The starting design is an antibody Fv modelled against a YdhG-like domain-containing protein from Actinomycetes.

Target: MTTIDELVAGLDDERRETATRLCTLLDSALPEASARVYHGHPVWLDEARPVAGFKPFPRYVTFMIWNAEPIDDTSGTLVPGARMSTVKYAAAEEIDEALVRDWLARSAGVRGA

Starting Fv: VH: QVQLVQSGAEVKKPGSSVKVSCKASGGKSALNQISWVRQAPGQGLEWMGWIRAVVDQTNYAQKFQGRVIITADESSNTAYMELNSLKSEDTAVYYCAKPFNSGSYSYGGSSRSPFDIWGQGTMVTVSS VL: DIVLTQTPLSLPVSLGDQASISCRSSQSLLHVSGDNLLHWYLQKPGQSPKLLIYKASNRFSGVPDRFSGSGSGTDFTLKISRVEAEDLGVYFCSQNVRSPIVTFGAGTKLELK

In silico complex, binder last:
Amino acid sequence: MTTIDELVAGLDDERRETATRLCTLLDSALPEASARVYHGHPVWLDEARPVAGFKPFPRYVTFMIWNAEPIDDTSGTLVPGARMSTVKYAAAEEIDEALVRDWLARSAGVRGA
Amino acid sequence: QVQLVQSGAEVKKPGSSVKVSCKASGGKSALNQISWVRQAPGQGLEWMGWIRAVVDQTNYAQKFQGRVIITADESSNTAYMELNSLKSEDTAVYYCAKPFNSGSYSYGGSSRSPFDIWGQGTMVTVSS
Amino acid sequence: DIVLTQTPLSLPVSLGDQASISCRSSQSLLHVSGDNLLHWYLQKPGQSPKLLIYKASNRFSGVPDRFSGSGSGTDFTLKISRVEAEDLGVYFCSQNVRSPIVTFGAGTKLELK
């Protein structure tokens, strides 16, 4: 029902800027993924398996990456969890696009060869 | 035009604690990514830790882990650095600092940016 | 931690001289973005440090063009083409390749002969 574009358009200016940059980044980094609202927030899926996504909150946007074990995050930026690792962005300028692309590449390396 | 203004100089005895304030003005979300850096007399600079107040995140340098507590009060737009169990070696100027945002100078991450805004420094003298 | 070694620790000059300061890192400062995260500050007596050069070679806003930075990986240099009185003070290199952790060199004091 709700699309990613509709969800993002409904955000305040600061959340929308962050979310829009994450959409652009994830579309380009995961060109084979299907992107849709999944359990209430934007997710990029490899077939039926979630790869990465984000959830907007009133003061920040949480970025999520599911297969995080192969990621050697020397910066300590990702917070490990049971199913996924996360990072919170308070503003669009906090997004380190090169680092996120590196995380996504390392996450995919375990699956492919 | 963000400015960081720190609390005044303090003289402390060994074993006590100090809490230095750093008030941010002139910008929105100024308390996100505030670092604390100290400099002993005639010595170099040491990063102590940082706070991202909006996302309630702190990280400390290993040397100070267990002795330093960095906090923020968003209603007063003020960050604090508390250093406990003071020793004479803690005599230093303490600075708060923040990285420049990723506008025209840096794209893609303020975490890759150096500090462009520094407080004026707070001298803390630890002596018996 | 990444150790930065500056040489020399003291650099006596006459006004108008060229000056050159070296910073050597114990590990590569090359970030996955392709940037070298090595920065230079000047601290004048009684003042807070001021940013001069960021990401090895970029002059910060308002910094005179007599300052230039170069280098990559582990070896970096700051040059001043013609030293002026306002350039006297202590120069620090700094790295943040493993954000949020920051380390600094010990400093180089630029002083009159």

Binder residues carry H: (heavy) or L: (light), and unprefixed residues belong to the target. Numbering runs sequentially along each chain rather than by an antibody scheme. All structures and binding changes here are computed, not measured in the lab.

The Fv sits mainly on the target's K88 to D102 stretch. H:N32 and H:Q33 hydrogen bond to E94, while H:R52 makes a salt bridge with it and bonds to the K88 backbone. H:V54 lies against R59 and A90, H:V55 against Y60 and K88, and framework H:E74 pairs with R59. In CDR-H3, H:G109 bonds backbone to backbone with I95, and H:R112 pairs with D96. L:H31 also bonds to D96, and L:V32 rests on A98, L99 and D102.

## Mutant 1: L:31

The mutation is H to Y at position L:31, in CDR-L1, where the histidine hydrogen bonds to D96. This mutant is predicted to bind more strongly than the starting design and becomes the parent.

Tyrosine keeps the bond and also packs against D96, so its larger ring probably adds coverage without giving up the polar contact. CDR-H3 adjusts too: H:N101 and H:S110 pick up contacts with E93, and H:Y107 with E97, while H:R112 stops packing on D96.

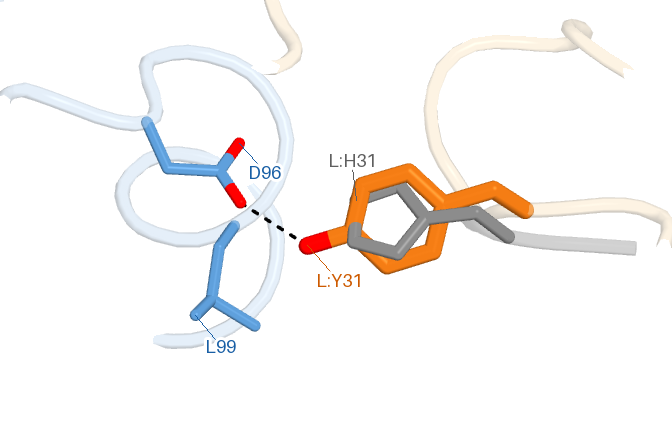
H to Y at L:31 near D96 and L99, with the old side chain gray, the new one orange and target residues blue. Here and below, any dashes link polar atoms that lie close in one sampled model; a bond that most other predictions lack is treated as absent in the text.

## Mutant 2: H:107 and L:98

Here we have Y to W at position H:107 and R to A at position L:98. The CDR-H3 tyrosine lies against helical E97 and A98, and the CDR-L3 arginine only grazes T74. Against the parent, the pair is predicted to leave binding about unchanged, so neither is kept.

Tryptophan reaches R101 and bonds through its backbone to E97 and A98. The alanine has no lasting contact, and L:V32 loses D102. A bigger ring brings no evident net benefit in this combination.

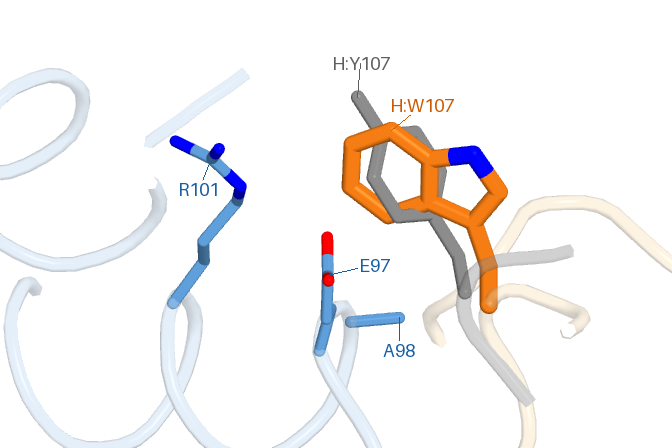
Y to W at H:107, beside E97, A98 and R101.

## Mutant 3: H:101, H:107 and L:32

This one combines N to L at position H:101, Y to G at position H:107 and V to T at position L:32. The asparagine bonds to E93, the tyrosine covers E97 and A98, and the valine touches A98 and D102. Computationally, the mutant binds comparably to the parent, which stays.

Leucine packs on E93, threonine keeps the valine's contacts, and H:Q33 gains a bond to E94. Glycine only skims the helix. Taken with the tryptophan result, this suggests the ring at H:107 is not essential, though the other mutations could be compensating.

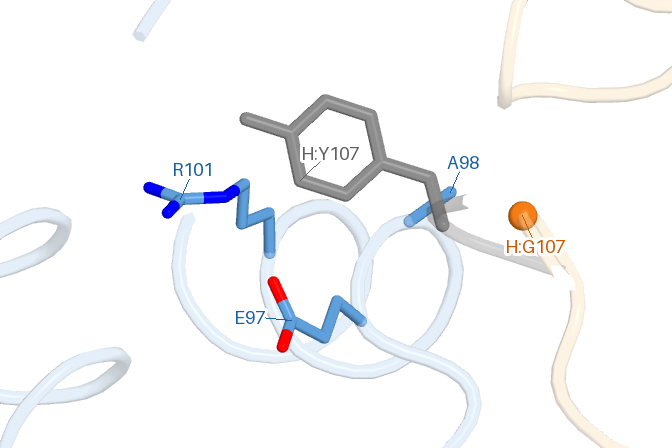
Y to G at H:107, with E97, A98 and R101.

## Mutant 4: H:110 and H:112

The mutations are S to G at position H:110 and R to G at position H:112. The serine packs on E93 and bonds to its backbone, and the arginine pairs with D96. The mutant is expected to bind about as strongly as the parent and is not carried forward.

Both glycines largely lose contact, and H:Y107 comes off E97, although H:Q33 gains a bond to E94. The contacts don't really explain the tolerance. Possibly the D96 salt bridge is worth little, as is common for solvent-exposed pairs.

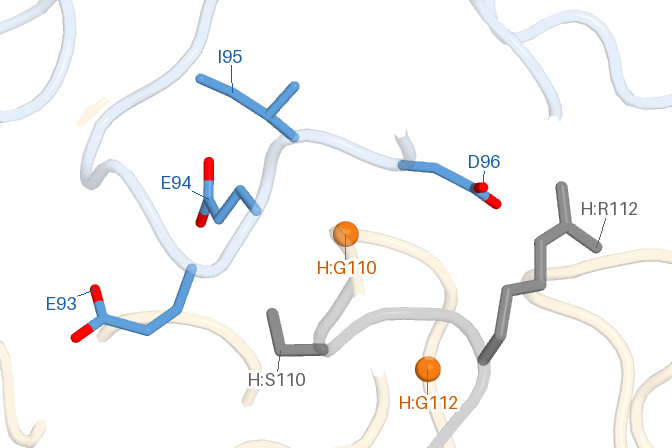
S to G at H:110 and R to G at H:112 near E93 to D96, with the old binder laid onto the new pose.

## Mutant 5: H:52, L:31 and L:98

Next come R to V at position H:52, Y to N at position L:31 and R to K at position L:98. The CDR-H2 arginine links E94 and the K88 backbone, the tyrosine holds D96, and L:R98 brushes T74. Against the parent, these are predicted to make a far poorer binder, and they are dropped.

No reliable pose emerges. Valine has neither the charge nor the reach of arginine, and asparagine lacks tyrosine's ring. Either loss could be responsible.

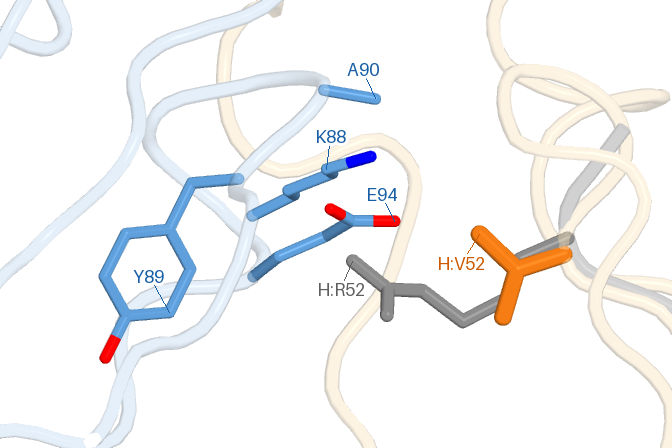
R to V at H:52, laid onto the parent's pose near K88, Y89, A90 and E94.

## Mutant 6: H:29, H:55 and L:99

This mutant has S to Y at position H:29, V to L at position H:55 and S to V at position L:99. The serines lightly touch E14 and S75 respectively, and the valine sits on Y60 and K88. Computationally, it compares unfavorably with the parent, which is retained.

The tyrosine bonds to and packs on E14, leucine adds A90, and L:V99 remains peripheral. However, H:N32 loses its E94 bond, and CDR-H3 loses packing on E93 and E97. The added bulk may nudge the Fv off its central contacts.

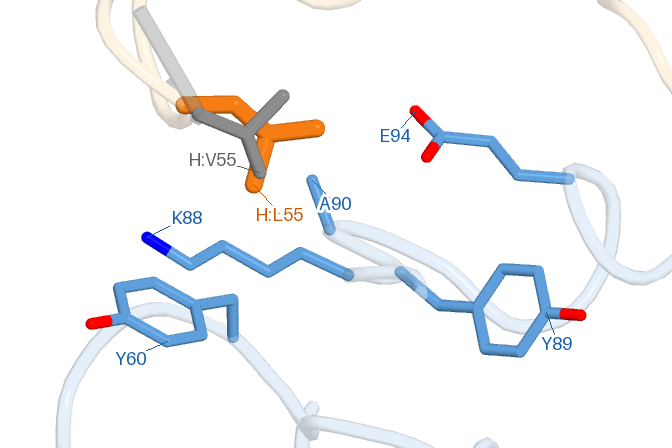
V to L at H:55, among Y60, K88, Y89, A90 and E94.

## Mutant 7: H:29, H:109 and L:100

The changes are S to T at position H:29, G to R at position H:109 and P to G at position L:100. The serine grazes E14, the glycine skims E93, I95 and D96, and the proline has no steady partner. Predicted binding is weaker than the parent's, so the set is discarded.

L:G100 gains a backbone bond to S75, but threonine hardly meets the target, and arginine forms no salt bridge despite nearby D96 and E97. H:N32 loses E94, and H:S110 loses its packing and backbone-to-backbone bond with E93. Replacing glycine may distort CDR-H3, though that mutation is not isolated.

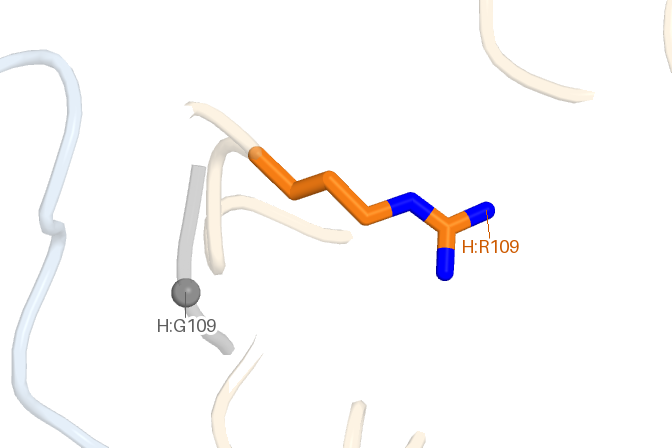
G to R at H:109, with the old binder laid onto the new pose and no target residue close enough to draw.

## Mutant 8: H:102 and L:32

Here it is S to P at position H:102 and V to I at position L:32. The serine makes no lasting target contact, and the valine rests on A98 and D102. Against the parent, the pair is predicted to give a better binder, and both mutations carry forward.

Isoleucine's extra carbon reaches L99, a sensible hydrophobic match on this helix. Proline stays off the target but might stiffen CDR-H3. Either or both could account for the gain.

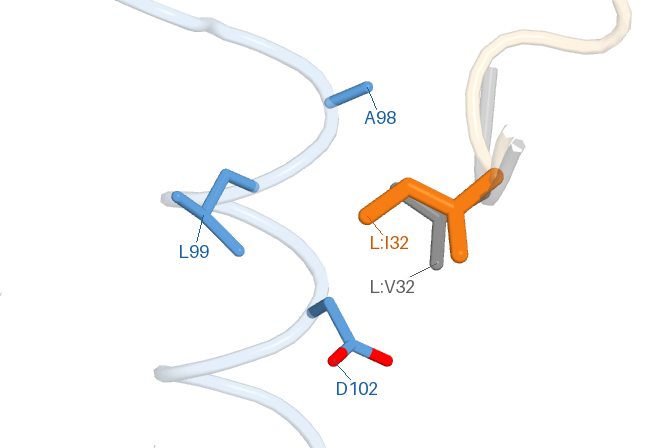
V to I at L:32, against A98, L99 and D102.

## Mutant 9: H:29

The only mutation is S to N at position H:29, where the CDR-H1 serine brushes E14 and A90. Computationally, this mutant binds much like the parent, so serine stays.

Asparagine bonds to the A90 backbone, while neighboring H:K28 stops packing on E14. It looks like an even trade at the rim.

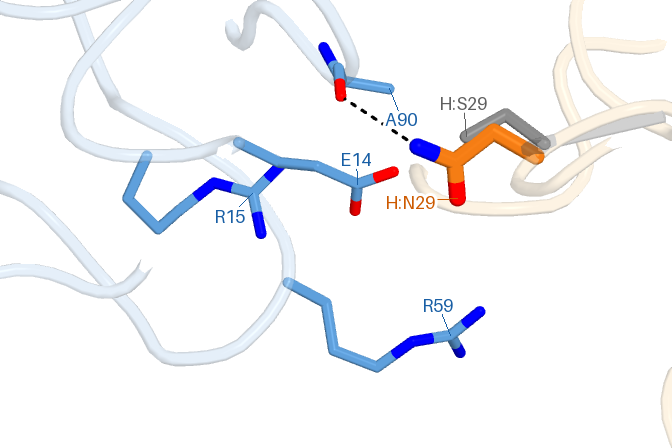
S to N at H:29, near E14, R15, R59 and A90.

## Mutant 10: H:52 and H:110

This pairs R to Y at position H:52 with S to R at position H:110. The old arginine holds E94 and the K88 backbone, and the serine holds E93. The mutant is predicted to bind far more weakly than the parent and is set aside.

Plenty of contacts form. Tyrosine bonds to E94 and the A90 backbone, H:R110 takes over the E94 salt bridge, and H:R112 reaches S75 and T77. But the K88 bond goes, as do H:N101's contacts with E93 and H:K28's with E14. Supplying the charge from another loop apparently cannot replace the original geometry.

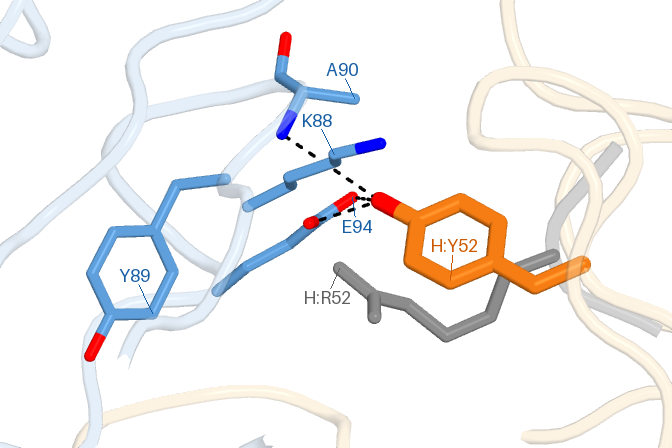
R to Y at H:52, beside K88, Y89, A90 and E94.

## Mutant 11: H:52 and H:108

Now we have R to I at position H:52 and G to A at position H:108. The arginine spans K88 and E94, while the glycine just touches I95 and D96. Against the parent, these are predicted to leave a much poorer binder, and neither is kept.

The model finds no convincing pose. Isoleucine can make neither of arginine's polar contacts. Every mutant lacking H:R52 has fared far worse, which implicates it, although each carries other mutations.

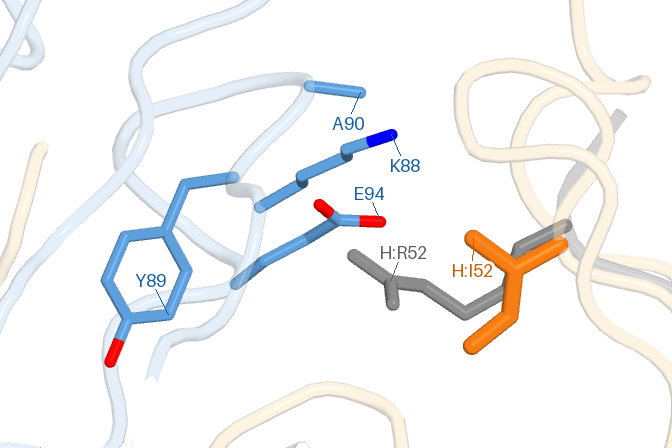
R to I at H:52, laid onto the parent's pose near K88, Y89, A90 and E94.

## Mutant 12: H:55, H:106 and H:110

The mutations are V to R at position H:55, S to G at position H:106 and S to D at position H:110. The valine lies on Y60 and K88, H:S106 has no steady contact, and H:S110 bonds to E93. Computationally, the mutant compares very unfavorably with the parent, which stands.

There is no dependable pose to inspect. Charge repulsion is a plausible cause, since arginine would land beside K88 and aspartate beside E93, E94 and D96.

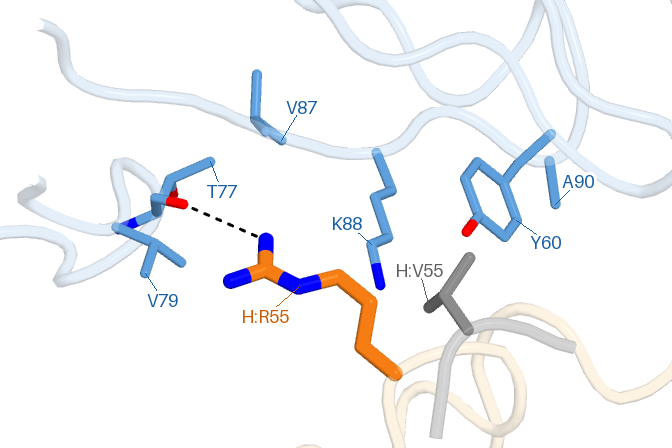
V to R at H:55, with Y60, V87, K88 and A90 among the surrounding residues.

## Mutant 13: L:31

This is Y to H at position L:31, restoring the starting residue where tyrosine bonds to and packs on D96. Predicted binding is far weaker than the parent's, so tyrosine stays.

Histidine keeps the hydrogen bond but not the packing, and H:K28 loses contact with E14. With the swap isolated in both directions, tyrosine is clearly preferred, probably for its packing.

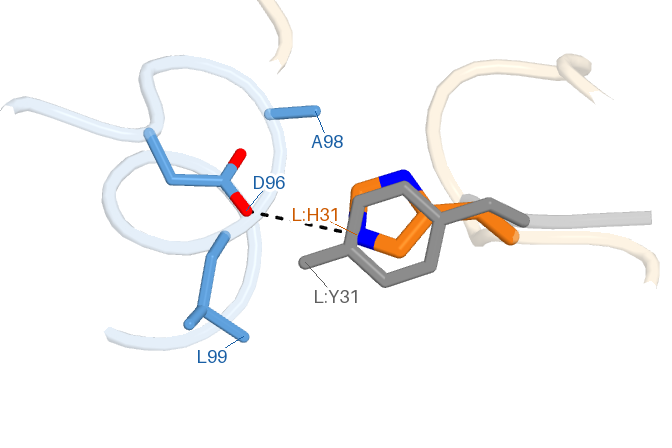
Y to H at L:31, near D96, A98 and L99.

## Mutant 14: H:105, H:110 and L:33

This combines Y to I at position H:105, S to D at position H:110 and S to R at position L:33. The tyrosine grazes R21, H:S110 holds E93, and L:S33 brushes A98. Against the parent, the combination is predicted to give a far poorer binder and is dropped.

Isoleucine loses touch with the target. Aspartate ends up near D96, and arginine, while packing on A98, sits near R101, so both face like charges. The pose shifts, perhaps in response. New bonds form to S75 and T77, but D96 loses its H:R112 salt bridge and L:Y31 packing.

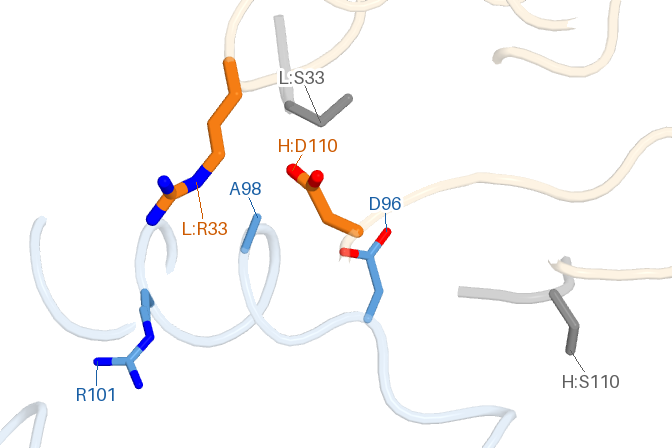
S to D at H:110 and S to R at L:33 near D96, A98 and R101, with the old binder laid onto the new pose.

## Mutant 15: H:32, H:108 and H:110

Here we have N to F at position H:32, G to S at position H:108 and S to I at position H:110. The asparagine bonds to E94, the glycine skims I95 and D96, and the serine packs on and bonds to E93. Computationally, this mutant compares favorably with the parent and replaces it.

Isoleucine keeps the backbone-to-backbone bond and covers both E93 and E94, plausibly along their aliphatic stems. H:S108 stays marginal. Phenylalanine has no steady target contact but may reshape CDR-H1: H:K28 trades E14 packing for salt bridges with E17 and E93, and H:L31 meets A91. H:N101 loses E93. No single mutation can be credited.

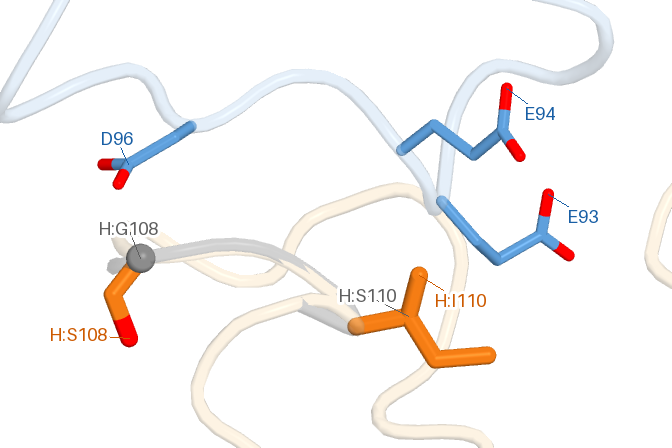
S to I at H:110 and G to S at H:108, near E93, E94 and D96.

## The resulting design

The best design overall is mutant 15, which carries L:Y31, L:I32, H:F32, H:P102, H:S108 and H:I110. It has a confidently modelled interface and is predicted to bind far better than the start.

Final Fv: VH: QVQLVQSGAEVKKPGSSVKVSCKASGGKSALFQISWVRQAPGQGLEWMGWIRAVVDQTNYAQKFQGRVIITADESSNTAYMELNSLKSEDTAVYYCAKPFNPGSYSYSGISRSPFDIWGQGTMVTVSS VL: DIVLTQTPLSLPVSLGDQASISCRSSQSLLYISGDNLLHWYLQKPGQSPKLLIYKASNRFSGVPDRFSGSGSGTDFTLKISRVEAEDLGVYFCSQNVRSPIVTFGAGTKLELK

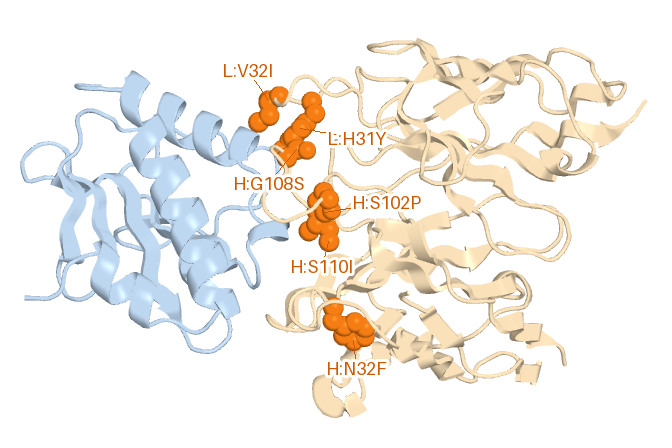
The whole final complex, with the target pale blue, the binder pale orange and side chains that differ from the start as orange spheres.

## What this target wants

The predictions favor an interface centered on acidic E93, E94 and D96. That means arginine at H:52 to link E94 with the K88 backbone, and tyrosine at L:31 to both bond to and cover D96, the best-isolated preference here.

Around these, the favored design uses aliphatic side chains: valines at H:54 and H:55 on the R59, Y60, K88 and A90 patch, isoleucine at H:110 over E93 and E94, and isoleucine at L:32 against A98 and L99. H:K28 supplies positive charge to E14, E17 and E93. H:107 and H:112 appear more forgiving.

The predictions argue against replacing H:R52, enlarging H:55, or putting charge at H:110 or arginine at L:33 near R101, though all of these were tried only in combination. New contacts at the rim are not expected to help when central ones are lost.